Biochemist: The target is a cyanobacterial HigB family toxin, from a type II toxin-antitoxin system: MHLISVGKLIKAAAQYPNTVEIVKNFAKKVENSNWRNLIDVQADYPSAEAVGRFTVFNIKGNRYRLILAIDYESQVASFKYFLNHADYSKDEWKNDPHY

The starting antibody Fv, numbered sequentially along each of its heavy (HC) and light (LC) chains, is: VH: EVQLQQSGAELVKPGASVKLSCTASGFDDDDSYTHWVKQRPEQGLEWIGRINLLLKTTKYDPKFQGKATITADTSSNTAYLQLSSLTSEDTAVYYCARSDLMGYWGQGTTLTVSS VL: DIVLTQSQKFMSTSVGDRVSVTCKASQNVRDYLAWYQQKPGQSPKALIYSATSRYSGVPDRFTGSGSGTDFTLTISNVQSEDLAEYFCQQSFGLQITFGGGTKLEIK

Co-folded model of the target and the binder:
């Protein structure tokens, strides 16, 4: 897939300890994947879930959430948010115009 | 100011290999893709592939798999295009272009493959 | 493979005229369509992205329209500096492809 805003993703993850290498490896996996639907995503990331028009991934167990907008038809994924559990639970990311 | 500077013209013999370079300056780290494009007279533009400079992940058009190898040196903001087993069909101008939408283009490198 | 067809290879026009360059995709590319200008001896220059959006610094006499399979670049009030070849490009598929180009001549 084509992953947009990799630089922003790395910067967002760098706000938290020991996250940058995990996020780079996640980004490489996305780039090397050809996911056709959520079932393909869940084969690689079983706890991934669709929430509105976004796909939410668990990073470092339940500590962080990585949020992508995935367009399966065009094979484009866009980085939206990287949040700790507390900030994710506030649901403010659901105010995104593309939600 | 954003700038893409490509290496100079190349004259090479059939069967050889060549490595072309593209150095970026003034770009924001958020846009990390570099594309390579081939142009022959009357043949138009052909996308070869791209590299993510932050991840070094690559994607190629199937027509160029085995012909082209795209690499990068992140410390110098330089992408490379290596072409192997050169034939007259490889004679072209080669461009690098940067951003997801190829909004910025280098000046081009002329490659001539001749006996 | 998504094939982009620019049916007119050559077009001739006059300063002040309005001209339209067409691009037809072999399948639906939604709005993942861009337009480029290449003047003689120069690199391509990006004009339009997402079918209708102009890059910064591109004159508003350049207008992109269409979606899906049929796209048009319209140049209103043509200027002598608009002498160039115009290419469409799609980014919907896994591979990026270009149209064959349309050479615009100013008489």

How does it sit?

Structural biologist: The HC loops cover the target's N-terminal strand and the helices bearing Val6 and Glu31, while the LC meets the target's Asp71 to Gln75 stretch. Every structure and binding effect here is a model's plausible estimate, and none is a measurement.

Biochemist: What happens with methionine in place of HC Leu55 and glutamate in place of LC Phe92?

Structural biologist: Computed binding goes down sharply. Leu55, in CDR-H2, nestles against target Val6, Lys24, Ala27, Lys28 and Glu31, and Phe92, in CDR-L3, against Glu73 and Ser74. The mutant has no reliable placement. A new acid beside target Glu73 might be repelled, but either swap could be responsible.

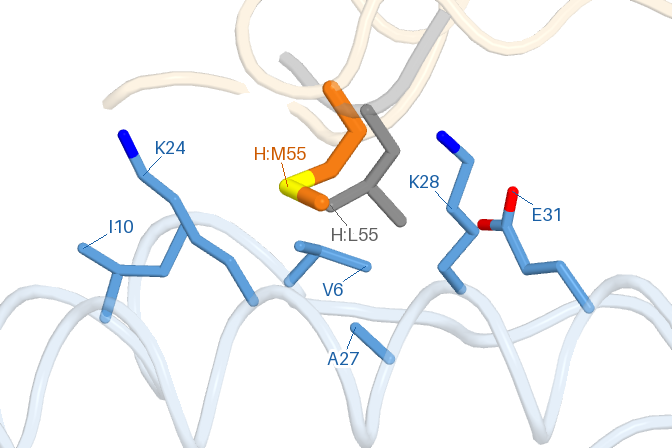
Methionine in place of HC Leu55 near target Val6, Ala27 and Glu31, with the old side chain gray, the new orange and the target blue. Throughout, dashed lines are the polar contacts of just the one model drawn; some don't hold up in repeat predictions, and the text doesn't count them.

Biochemist: And asparagine in place of HC Asp30, with leucine in place of LC Phe92?

Structural biologist: That is far inferior by the score. Asn30, in CDR-H1, keeps the hydrogen bond to target Lys8's backbone but, being neutral, loses the salt bridge to Lys11. Leu92 touches target Ser74 but no longer Glu73. Either loss could matter.

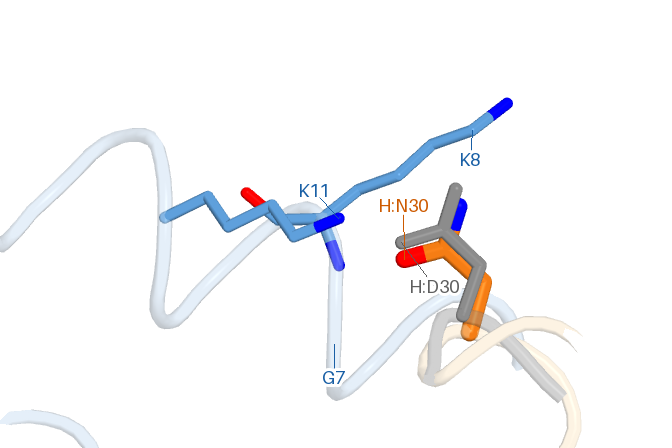
Asparagine in place of HC Asp30, with target Gly7, Lys8 and Lys11.

Biochemist: Alanine in place of HC Ser32?

Structural biologist: Computed binding holds steady. This CDR-H1 serine only grazes target Val6, so probably little is lost when alanine makes no lasting contact.

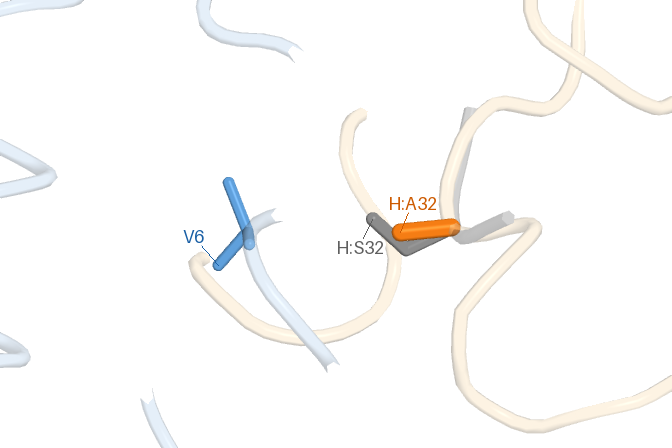
Alanine in place of HC Ser32, with target Val6.

Biochemist: Threonine in place of HC Asp30, plus isoleucine in place of HC Leu55?

Structural biologist: The mutant is about as likely to bind, by the model. Thr30 merely rests against target Lys8, and Ile55 keeps leucine's hydrophobic packing except at Glu31. New hydrogen bonds, from HC Lys59 to target Glu31's backbone and LC Leu94's backbone to target His2, may compensate. The Lys11 salt bridge seems dispensable here.

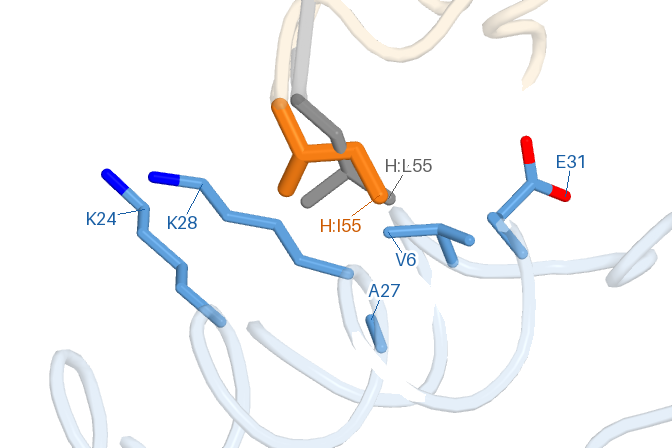
Isoleucine in place of HC Leu55, with target Val6, Ala27 and Lys28.

Biochemist: What about histidine in place of HC Tyr33?

Structural biologist: It is superior by the score and becomes the reference. Tyr33, in CDR-H1, lies against target His2 and Glu31 and hydrogen-bonds to Glu31 and Leu3's backbone. Histidine keeps only the Glu31 bond, but HC Asp30, Lys59 and Asp100 gain bonds to the target backbone at Gly7, Glu31 and Ser5, respectively. The smaller ring may let the loops settle closer.

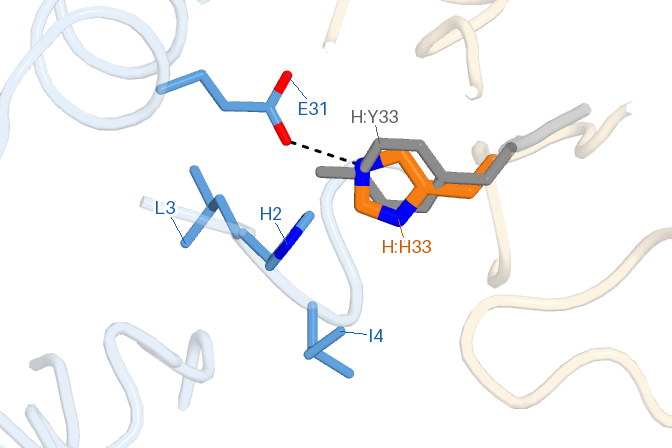
Histidine in place of HC Tyr33, with target His2, Leu3 and Glu31.

Biochemist: Proline in place of HC Leu55, and leucine in place of LC Tyr32?

Structural biologist: The pair is expected to hurt badly, and the model cannot settle on a pose. Proline could distort CDR-H2, while leucine in CDR-L1 cannot make tyrosine's hydrogen bonds to target Asp71 and Ser74. Their effects can't be separated.

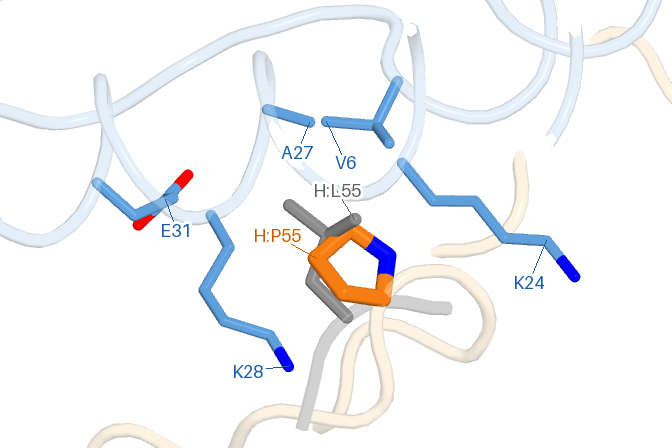
Proline in place of HC Leu55, with target Val6, Ala27 and Lys28.

Biochemist: Arginine in place of LC Tyr32, with methionine in place of LC Phe92?

Structural biologist: Computed binding goes up, and both swaps enter the reference. Met92 preserves the packing against target Glu73 and Ser74. Arg32 touches Ser74 but gives up tyrosine's hydrogen bonds and Val76 contact, and HC Asp100 loses its bond to target Ser5. The contacts don't explain the gain, though positive charge may suit target Asp71 and Glu73.

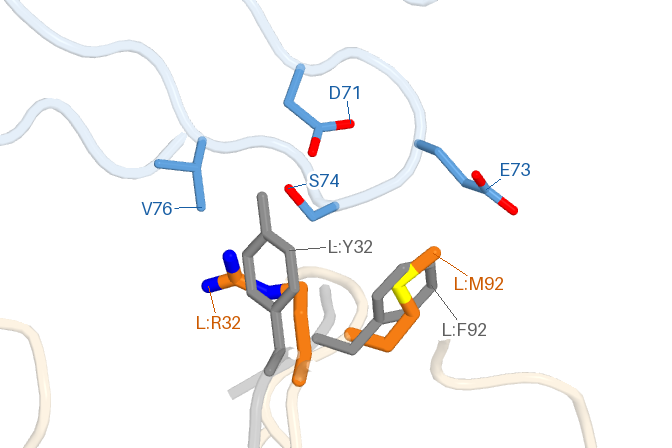
Arginine in place of LC Tyr32 and methionine in place of LC Phe92, with target Asp71, Glu73 and Ser74.

Biochemist: Aspartate in place of HC Ser32?

Structural biologist: By the score, it is level with the reference. Asp32 gains a hydrogen bond to target Gly7's backbone, but HC Asp30 loses its salt bridge to target Lys11 and HC Asn52 lets go of Glu31. These may cancel.

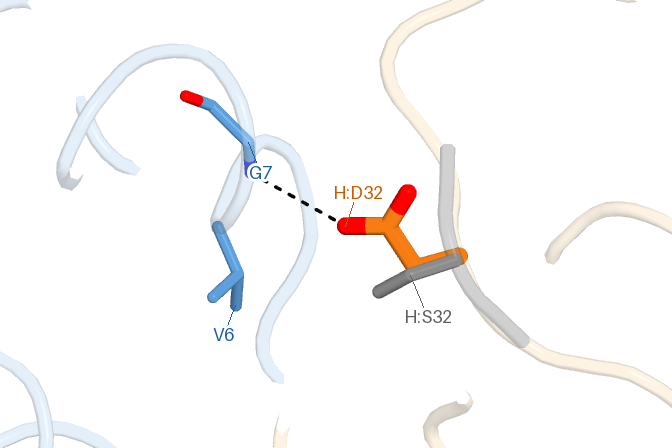
Aspartate in place of HC Ser32, with target Val6 and Gly7.

Biochemist: Arginine in place of HC Asn52?

Structural biologist: The model finds this much less likely to bind. Asn52, in CDR-H2, hydrogen-bonds to target Glu31; arginine forms a salt bridge there and reaches Leu3's backbone and Val6. However, although HC Asp31 gains contacts, HC Asp30 loses its Lys8 packing and Lys11 salt bridge, and HC Arg50 its bond to target Met1. The long side chain probably disturbs its neighbors.

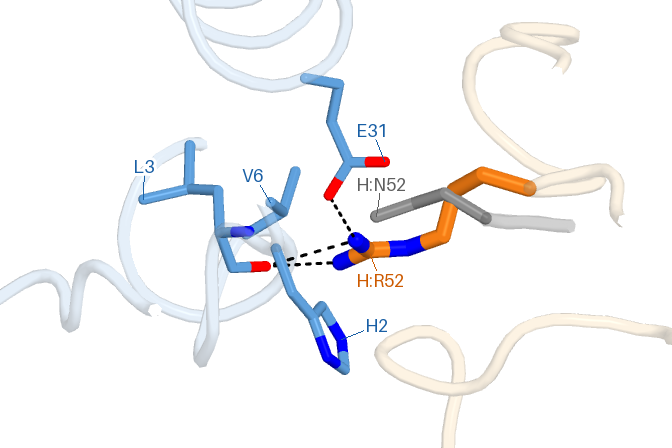
Arginine in place of HC Asn52, with target Leu3, Val6 and Glu31.

Biochemist: Glutamine in place of HC Leu55, and asparagine in place of LC Gly93?

Structural biologist: Computed binding goes down steeply, leaving no trustworthy pose. Glutamine brings a polar group to the patch around target Val6 and Ala27. Asparagine might strain CDR-L3, where Gly93 makes a backbone hydrogen bond with target Ser74. Either could be the cause.

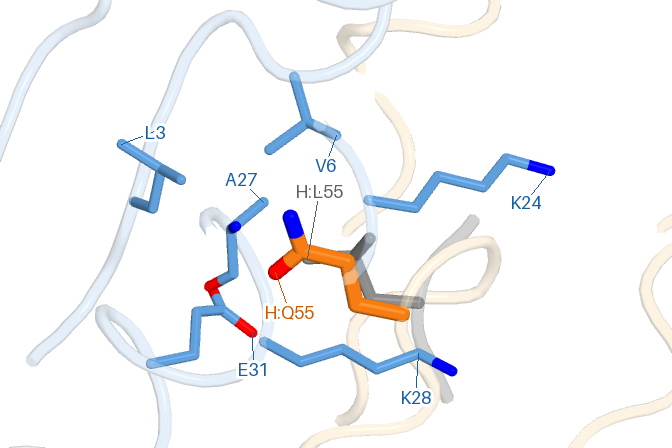
Glutamine in place of HC Leu55, overlaid on the reference pose, with target Val6, Ala27 and Lys28.

Biochemist: Isoleucine in place of both HC Leu53 and HC Ser99?

Structural biologist: This is expected to help, and it becomes the reference. Neither position, in CDR-H2 and CDR-H3 respectively, steadily touches the target before or after, so the effect is presumably indirect, through loop shape. HC Asp29 now meets target Gly7 and Lys11, while HC Asp30 loses its Lys11 salt bridge, Asn52 its Glu31 bond and Leu55 its Lys24 contact.

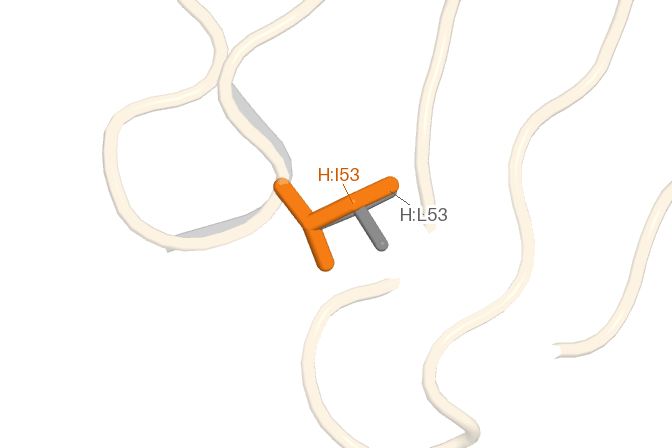
Isoleucine in place of HC Leu53, with no target residue near enough to draw.

Biochemist: Valine in place of HC Leu101?

Structural biologist: No real change is predicted. This CDR-H3 leucine just brushes target Ile4, and the shorter valine loses that marginal contact.

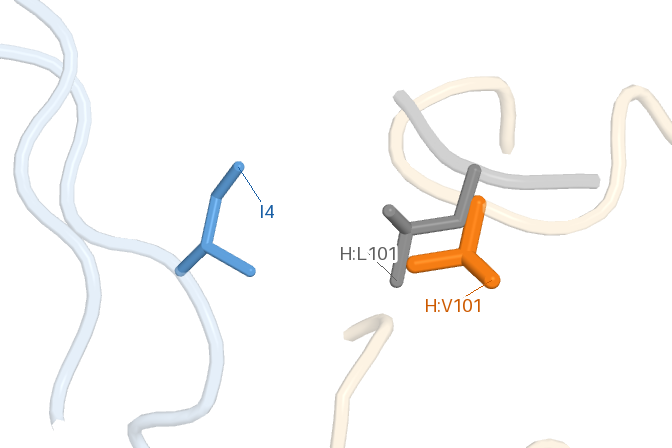
Valine in place of HC Leu101, with target Ile4.

Biochemist: Tyrosine in place of HC His33?

Structural biologist: It is markedly inferior by the score. His33 now hydrogen-bonds to target His2 and Glu31. Tyrosine keeps the Glu31 bond and reaches Leu3 and Ile4, but HC Arg50 loses its bonds to target Met1 and His2 and its Glu31 salt bridge. The larger ring seems to crowd it out.

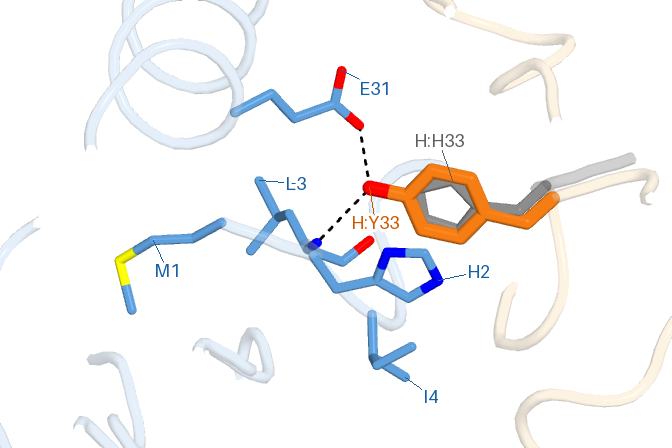
Tyrosine in place of HC His33, with target Met1, His2 and Glu31.

Biochemist: Glutamate in place of HC Leu55, with serine in place of LC Leu94?

Structural biologist: These are expected to hurt greatly, and no dependable complex emerges. Glutamate would put an acid beside target Val6 and Glu31, and serine could weaken CDR-L3's packing against Gln75. Neither is tested alone.

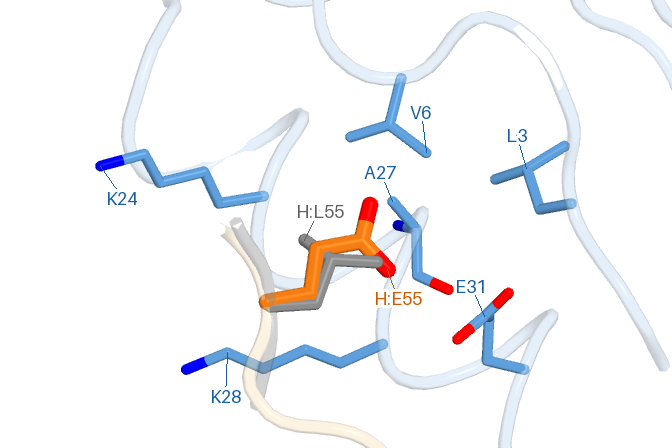
Glutamate in place of HC Leu55, overlaid on the reference pose, with target Val6, Ala27 and Glu31.

Biochemist: Isoleucine in place of HC Leu101?

Structural biologist: Computed binding stays about where it is. Isoleucine skims target Ile4 as leucine does, suggesting a peripheral position.

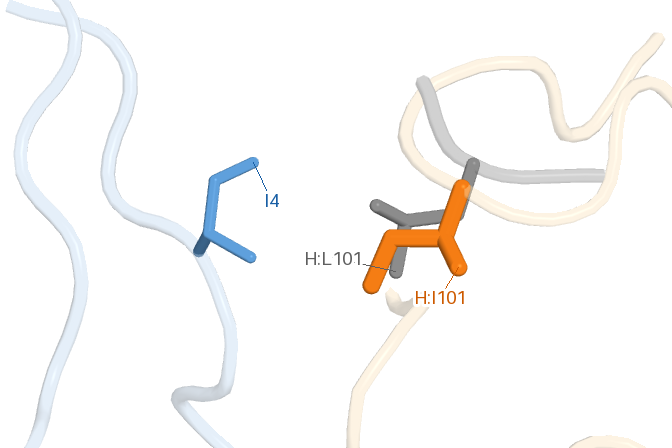
Isoleucine in place of HC Leu101, with target Ile4.

Biochemist: Valine in place of HC His33?

Structural biologist: That mutant is far less likely to bind, by the model. Valine still touches target His2 but cannot hydrogen-bond to it or Glu31, and HC Arg50 loses its Met1 bond and His2 packing. Smallness alone is apparently not enough; polarity seems to matter too.

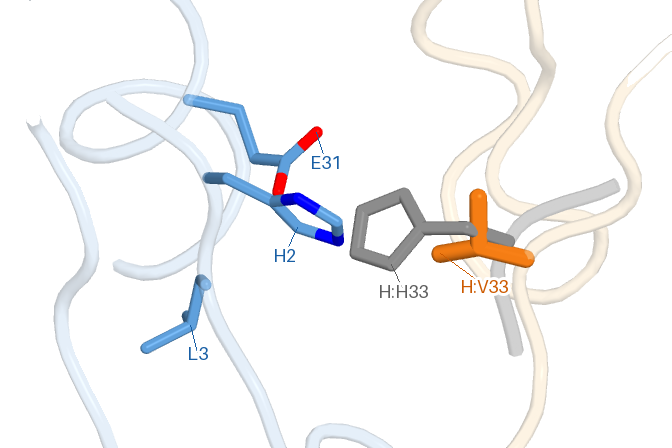
Valine in place of HC His33, with target His2, Leu3 and Glu31.

Biochemist: Glutamine in place of HC Arg50, together with arginine in place of HC Asn52?

Structural biologist: Computed binding goes down heavily. In CDR-H2, Gln50 retains none of arginine's contacts with target Met1, His2 and Glu31. Arg52 makes a Glu31 salt bridge, but the pose shifts and HC Asp29 leaves target Gly7 and Lys11. Arg52 also fares poorly alone, so Gln50's share is unclear.

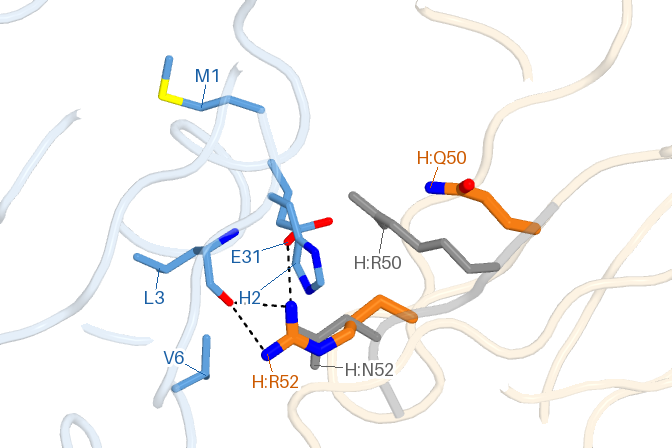
Glutamine in place of HC Arg50 and arginine in place of HC Asn52, with target Met1, His2 and Glu31.

Biochemist: Which design is best overall?

Structural biologist: The one carrying HC His33, Ile53 and Ile99 with LC Arg32 and Met92. It is far superior to the start by the score, and its interface is confidently predicted: VH: EVQLQQSGAELVKPGASVKLSCTASGFDDDDSHTHWVKQRPEQGLEWIGRINILLKTTKYDPKFQGKATITADTSSNTAYLQLSSLTSEDTAVYYCARIDLMGYWGQGTTLTVSS VL: DIVLTQSQKFMSTSVGDRVSVTCKASQNVRDRLAWYQQKPGQSPKALIYSATSRYSGVPDRFTGSGSGTDFTLTISNVQSEDLAEYFCQQSMGLQITFGGGTKLEIK

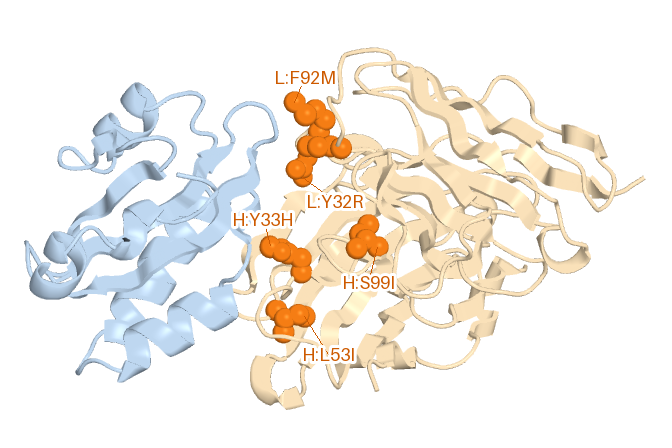
The whole final complex, with the target pale blue, the binder pale orange and side chains that differ from the start as orange spheres.

Biochemist: So what does this target want from a binder?

Structural biologist: The predictions favor a polar network around target His2 and Glu31, built from a compact hydrogen-bonding histidine at HC 33 and arginine at HC 50, with Thr57 also bonding to Glu31. They favor branched hydrophobic side chains at HC 54 and 55 against target Val6, and acids at HC 29 and 30 facing Lys11 and Lys8, though threonine at 30 is tolerated in one pairing.

On the LC, the favored design sets Arg30 against target Asp71 and Glu73, with Arg32, Met92 and Leu94 packing along Glu73 to Gln75. HC 32 and 101 tolerate the swaps tried, and the isoleucine pair at HC 53 and 99 appears to help from outside the interface.

The predictions argue against tyrosine or valine at HC 33 and arginine at HC 52. Methionine, proline, glutamine and glutamate at HC 55 are also suspect, although each comes only with an LC swap.